A nanobody against a Terasakiella anti-sigma factor antagonist

The target is an anti-sigma factor antagonist from Terasakiella, or possibly one domain of it.

Target sequence: MDISVREQGDECIVYISGKISFLDHDLFKEMIENMASSKAKTCILDLFDCTQLDSAGLGFFMHAHESFKQHEIELHVRNAHDHVERLLNIARFKDFMSINQLPAEEHLKHF

Starting nanobody: QVQLVESGGGLVQAGGSLRLSCAASGRTVSDYDVGWFRQAPGKERDIVAAIYRGEDIGYYADSVKGRFTISRDNAKNTVYLQMNSLKPEDTAVYYCNAKRQSARTGILDDSWGQGTQVTVSS

Predicted starting complex, target first:
Amino acid sequence: MDISVREQGDECIVYISGKISFLDHDLFKEMIENMASSKAKTCILDLFDCTQLDSAGLGFFMHAHESFKQHEIELHVRNAHDHVERLLNIARFKDFMSINQLPAEEHLKHF
Amino acid sequence: QVQLVESGGGLVQAGGSLRLSCAASGRTVSDYDVGWFRQAPGKERDIVAAIYRGEDIGYYADSVKGRFTISRDNAKNTVYLQMNSLKPEDTAVYYCNAKRQSARTGILDDSWGQGTQVTVSS
């Protein structure tokens, strides 16, 4: 997994590429901790270049959700597709996370 | 970087329609988030519509919702803005913008076209 961050004011867009697996635990945890200690009010996880997600990766997204909620950071996932989108749907993550569900005004604001 | 060329602008009567094209070259447009912006004289450049890579759904500013449709044709490497029920306040230069940030390198490609004039007469 590769990660890069674009910061703009109180928002951060996190670009993720490749496979999210148990091997990425420390890198993903570091991203969560950095975001939680930042001045960010909004975190956008951009998964366009993310090709695979396993059960450990679902746990990372759950951890991000819980940590950002605690720190009053809005979490949105965008551009999830194919296998990654199907896995998030099967796991019912849309029931508690914004996954490809960012309101229209927020999509334009965060472009 | 991707190169972008807008076309399809012109003069049209209120209530009319135009279709703008944003033709991409050098890169595959479906790898980019693409937005349509407009700038009227004396105003800031404002986003009116966007289509994200990995999605087929467009997002719209309230001022154009229900009248404008953004779409992508991957075979033609082109993004369109269909503008219906045009109003005089839609008069502007329309620009397309393509954005992509590499997760690996952190490099942002943030490319703009030259713009196409749309004039809506009453």

The site spans several strands, including target S4, Y15 and D46, the loop bearing F48 and D49, and the C-terminal stretch from L102 to F111. Numbering is sequential along each chain and follows no antibody scheme. All structures and binding outcomes here are computed predictions, not measurements. Every replacement is made in the binder, and each step is compared with the baseline, the best design so far.

1. With Y59R and K99L, the binder likely ranks far below the baseline. Y59 in CDR2 lies against target A104 and H107, hydrogen bonding to the latter, while K99 in CDR3 touches target F111. Leucine would remove a like-charge approach to target R6, but any benefit may be outweighed by losing the aromatic ring at 59. The variant has no reliable pose.

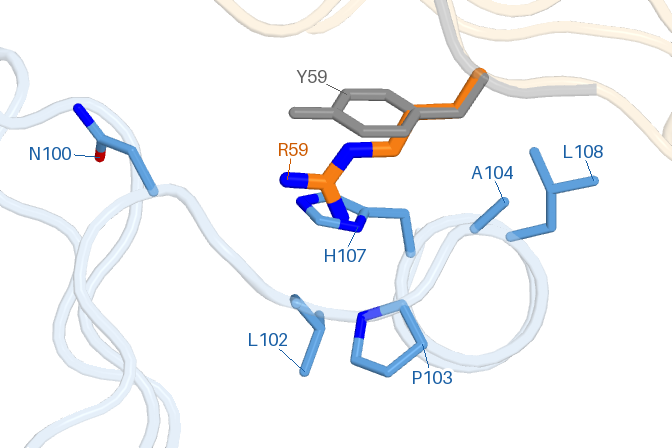
Y59R overlaid on the baseline pose near target A104 and H107, with the old side chain gray, the new one orange and target residues blue. In every panel, a dashed line is a polar contact in that particular model; a bond that most other predictions lack is treated as absent in the text.

2. V34L with Y52K weakens predicted binding. V34 in CDR1 only grazes target F111, whereas Y52 in CDR2 contacts target R78, H107 and F111 and hydrogen bonds to the H107 backbone. Placement becomes uncertain, plausibly because lysine lacks the flat ring and brings positive charge toward R78.

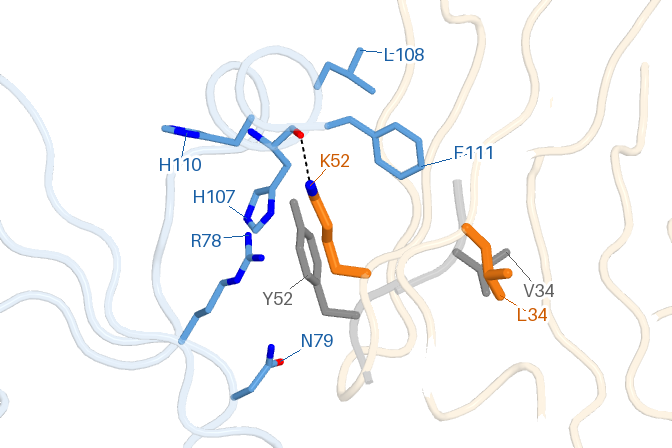
Y52K and V34L near target R78, H107 and F111.

3. When introduced into this binder, Y59H and Q101F are expected to impair binding. Histidine offers target A104 and H107 a smaller ring, and phenylalanine cannot reproduce the hydrogen bond from Q101 in CDR3 to target S4. Either loss could explain why no convincing complex emerges.

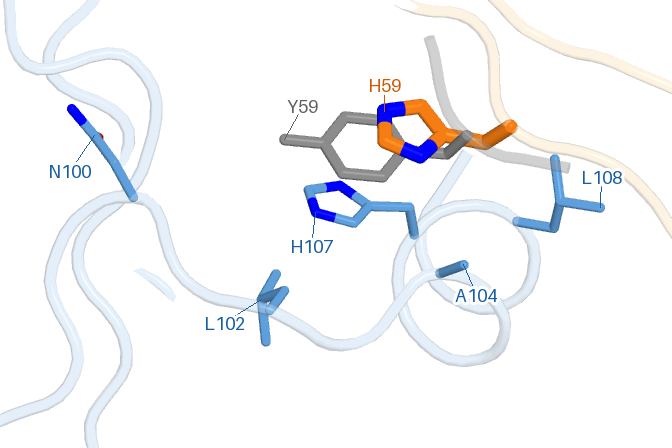
Y59H near target A104, H107 and L108.

4. With N97R and K99S, the binder likely ranks below the baseline. Both original CDR3 residues touch target F111. Arginine may crowd that ring while serine falls short of it, although the modelled pose is too uncertain to tell.

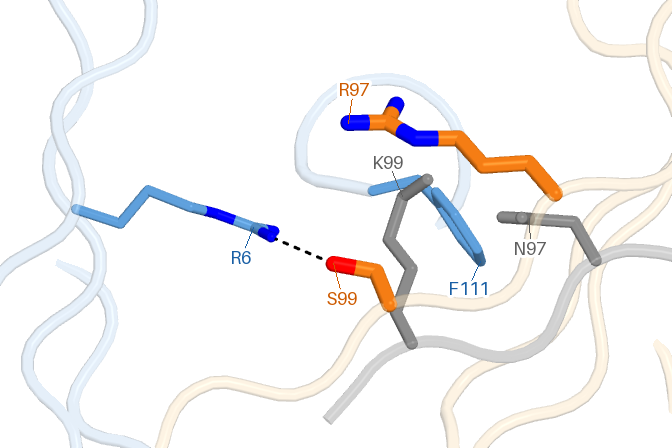
N97R and K99S near target R6 and F111.

5. D33K with Q101V weakens computed binding and leaves the docking unresolved. D33 in CDR1 touches target F111 and forms a salt bridge with target R78, though it also lies near the acidic target D46. Lysine reverses both charge relationships, and valine gives up the hydrogen bond to target S4.

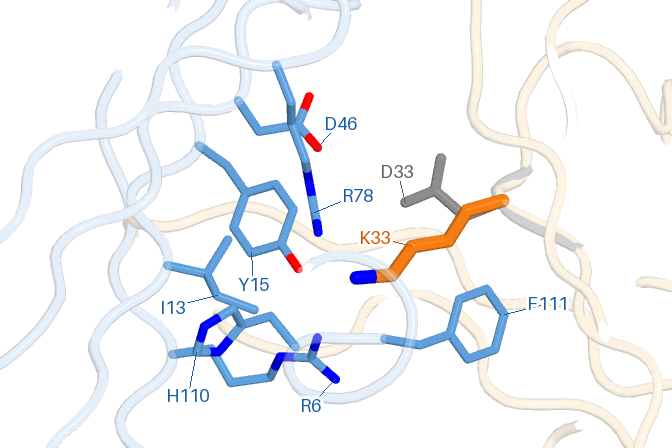
D33K overlaid on the baseline pose near target D46, R78 and F111.

6. Introducing R53V and Q101I is predicted to impair binding. R53 in CDR2 pairs with target D46 and rests on target F48, while Q101 meets target S4 and Y15. Branched hydrocarbons can supply neither salt bridge nor side-chain hydrogen bond, which may be why the model finds no dependable pose.

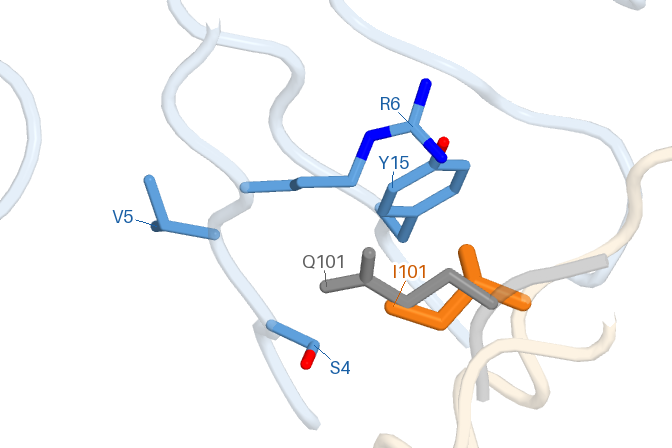
Q101I near target S4, R6 and Y15.

7. With G35L and A50L, the binder likely ranks below the baseline. G35 in CDR1 skirts target F111, and A50 in CDR2 sits against it. The complex is no longer well defined, suggesting too little room for two leucines beside this ring.

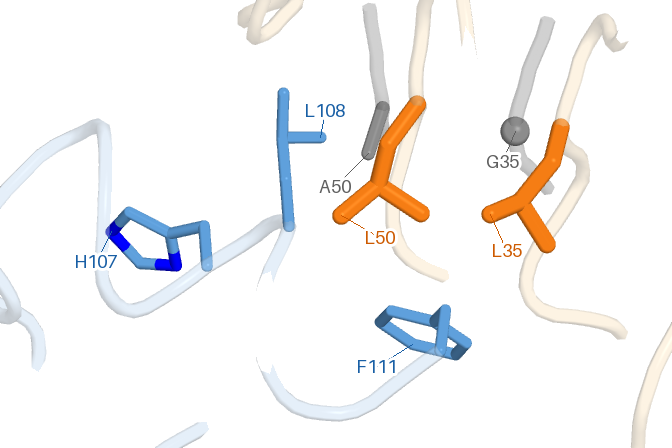
A50L and G35L near target L108 and F111.

8. R53H with G54L weakens predicted binding, and the pose is uncertain. Histidine, shorter and mostly neutral, is a poor substitute in the salt bridge with target D46. G54 makes only glancing contact with target F48 and H81, but leucine there could restrict the CDR2 backbone.

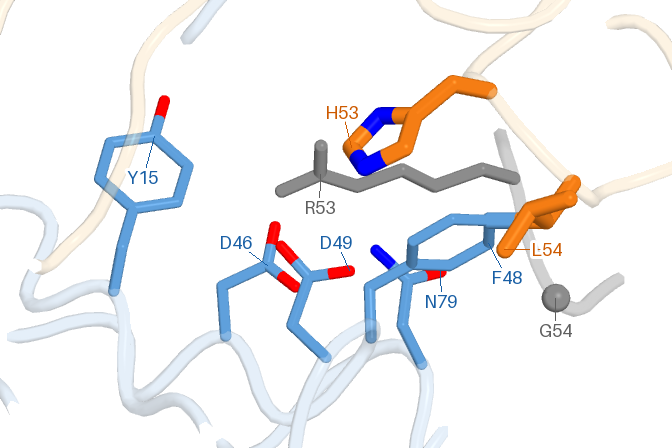
R53H and G54L near target D46, F48 and D49.

9. When introduced into this binder, S30H and E55D greatly improve predicted binding. In CDR1, H30 rests on target F48, which serine hardly reached. In CDR2, E55 brushed target N79 and N100, while the shorter D55 has no persistent target contact. Elsewhere, binder R53 adds a salt bridge with target D49, binder Q101 and A103 gain hydrogen bonds to the backbones of target V5 and I3, and binder D33 no longer lies close to target D46. The gain may reflect better seating of the whole interface and cannot be assigned to one replacement. Both are carried forward in the new baseline.

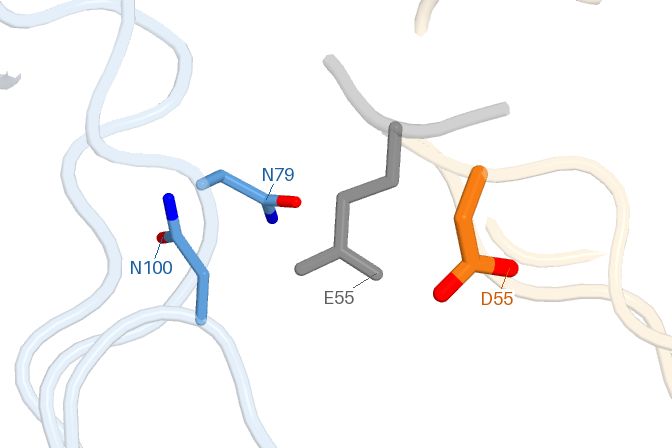
E55D near target N79 and N100.

10. With D31E and Y59F, the binder likely ranks above the baseline. E31 in CDR1 keeps the aspartate's contact with target F48. Lacking the hydroxyl, the ring at 59 moves from target H107 and L108 to L102, P103 and E105, and binder I57 also reaches target L102. This largely nonpolar packing may outweigh two losses, the H30 contact with target F48 and the Y52 hydrogen bond to target H107. Both replacements join the baseline.

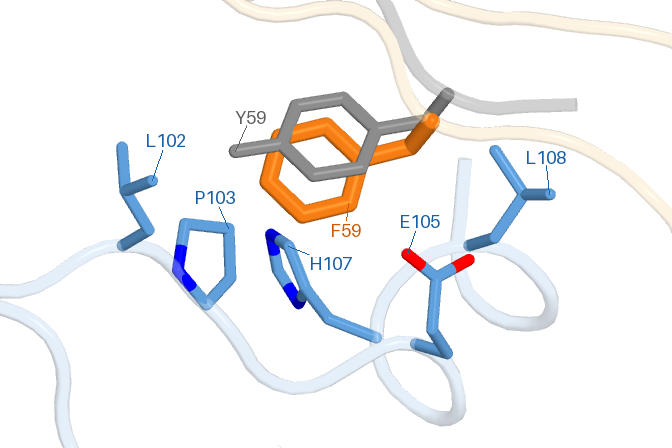
Y59F near target L102, P103, E105 and H107.

11. D33S with R53Y sharply weakens predicted binding. Serine shortens a side chain that touches target F111, and tyrosine cannot maintain the R53 salt bridges to target D46 and D49. No trustworthy pose remains, consistent with this acidic patch needing a positive partner.

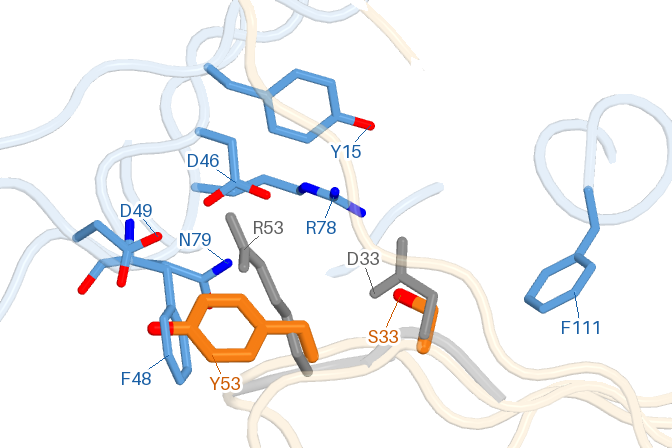
R53Y and D33S overlaid on the baseline pose near target D46, D49 and F111.

12. Introducing Q101Y and A103L is expected to impair binding severely. Q101 hydrogen bonds to target S4 and the V5 backbone. Binder A103 nestles among target D2, Y15, I16 and S17, pairing its backbone with target I3 and S4. The placement becomes unreliable, perhaps because larger side chains push CDR3 off the strand.

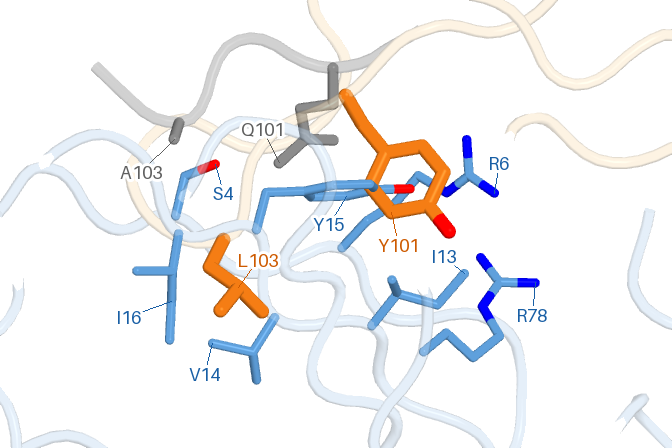
Q101Y and A103L overlaid on the baseline pose near target S4, Y15 and I16.

13. With G35L and G106V, the binder likely ranks far below the baseline and has no settled pose. G35 only skims target F111, and G106 in CDR3 only skims target S4. Such light contacts explain little, though glycine may provide clearance or backbone freedom that bulkier residues deny.

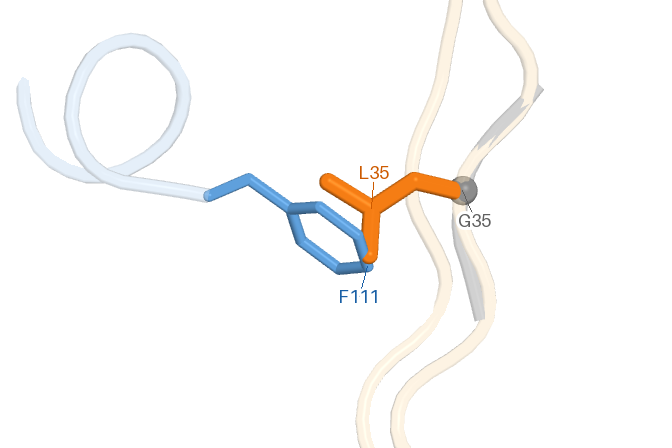
G35L overlaid on the baseline pose beside target F111.

14. F59V with S102L has essentially no effect on predicted binding. V59 touches target E105 and L108, giving up target L102 and P103. In CDR3, leucine preserves the hydrogen bond from binder S102 to target S4, as suits a bond made by the backbone. Binder D55 gains a salt bridge with target R78 and binder K65 reaches target E105, but binder D62 brings like charge near E105 and binder A103 loses its bond to target I3. These shifts may cancel, and the baseline is retained.

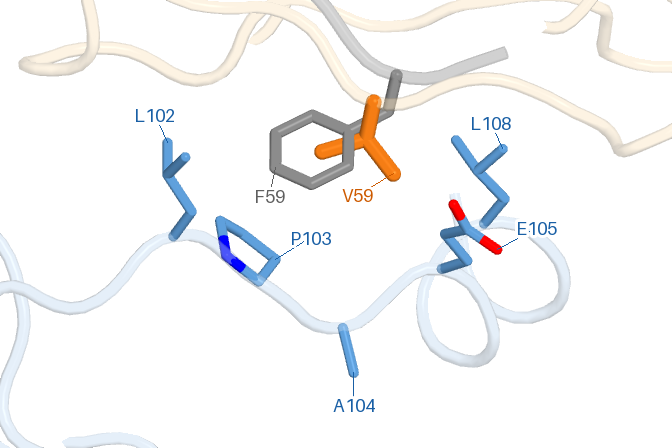
F59V near target L102, P103, E105 and L108.

15. When introduced into this binder, A50V and G54L strongly impair computed binding. V50 extends its contacts from target F111 to H107 and L108, and L54 settles against target N79 and H81. Binder Y52 regains its hydrogen bond to target H107, yet binder R53 loses target D49, I57 loses target L102, F59 trades target P103 for A104, and D33 again approaches target D46. The added bulk appears to buy local contact by displacing CDR2.

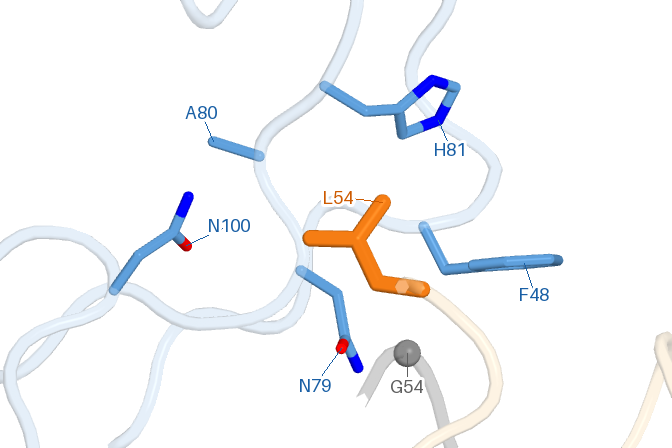
G54L near target F48, N79 and H81.

16. With K99W and Q101F, the binder likely ranks far below the baseline. Aromatic rings might seem suited to target F111, which K99 touches, and target Y15, which Q101 touches. However, they demand more space, and phenylalanine forfeits the hydrogen bonds to target S4 and V5. No credible pose is found.

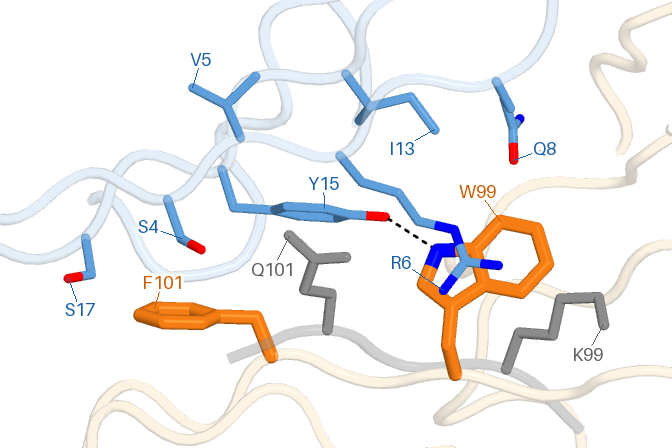
K99W and Q101F near target S4, V5, R6 and Y15.

17. Y52N with G54D greatly weakens predicted binding and leaves the complex ill defined. Asparagine probably cannot span target P103, H107 and F111 as tyrosine does. Aspartate replaces a flexible glycine at the fringe of target F48 and N79, adding negative charge beside binder R53 and its acidic partners.

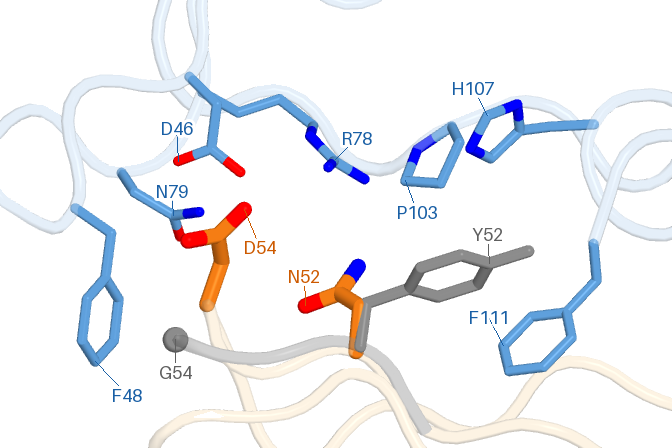
Y52N and G54D overlaid on the baseline pose near target F48, N79, H107 and F111.

The best design is that of step 10, carrying S30H, D31E, E55D and Y59F. It is predicted to bind far better than the starting nanobody, with a confidently modelled interface.

Final sequence: QVQLVESGGGLVQAGGSLRLSCAASGRTVHEYDVGWFRQAPGKERDIVAAIYRGDDIGFYADSVKGRFTISRDNAKNTVYLQMNSLKPEDTAVYYCNAKRQSARTGILDDSWGQGTQVTVSS

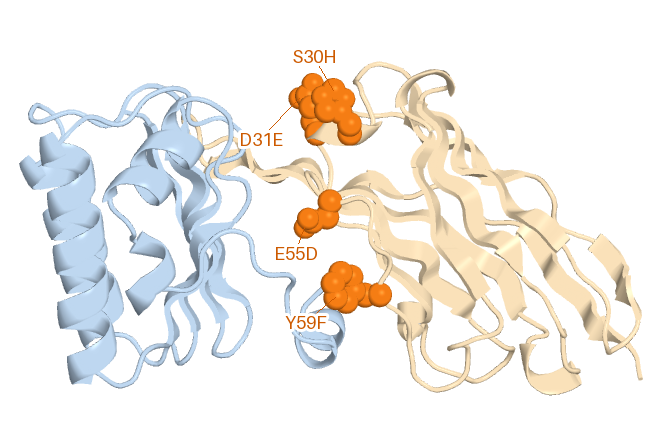
The final complex, with the target pale blue, the binder pale orange and side chains that differ from the start as orange spheres.

The predictions favor a binder that encloses target F111 with D33, F37, I47, A50, Y52 and K99, keeping an aromatic ring at 52 and small residues at 35 and 50. Target D46 and D49 call for positive charge, supplied by binder R53 and, at D49, R100. Binder E31 covers target F48, while I57 and F59 offer nonpolar surface to target L102. Along the target's first strand, the models favor a hydrogen-bonding glutamine at binder 101 and a compact alanine at 103, whose backbone pairs with target I3 and S4.

Binder positions 59 and 102 tolerate valine and leucine together. The predictions disfavor variants that remove the charge at 53, put hydrophobic or aromatic residues at 101, or fill the glycines at 35, 54 and 106. Because every replacement comes paired with another, these preferences remain inferences about the individual positions.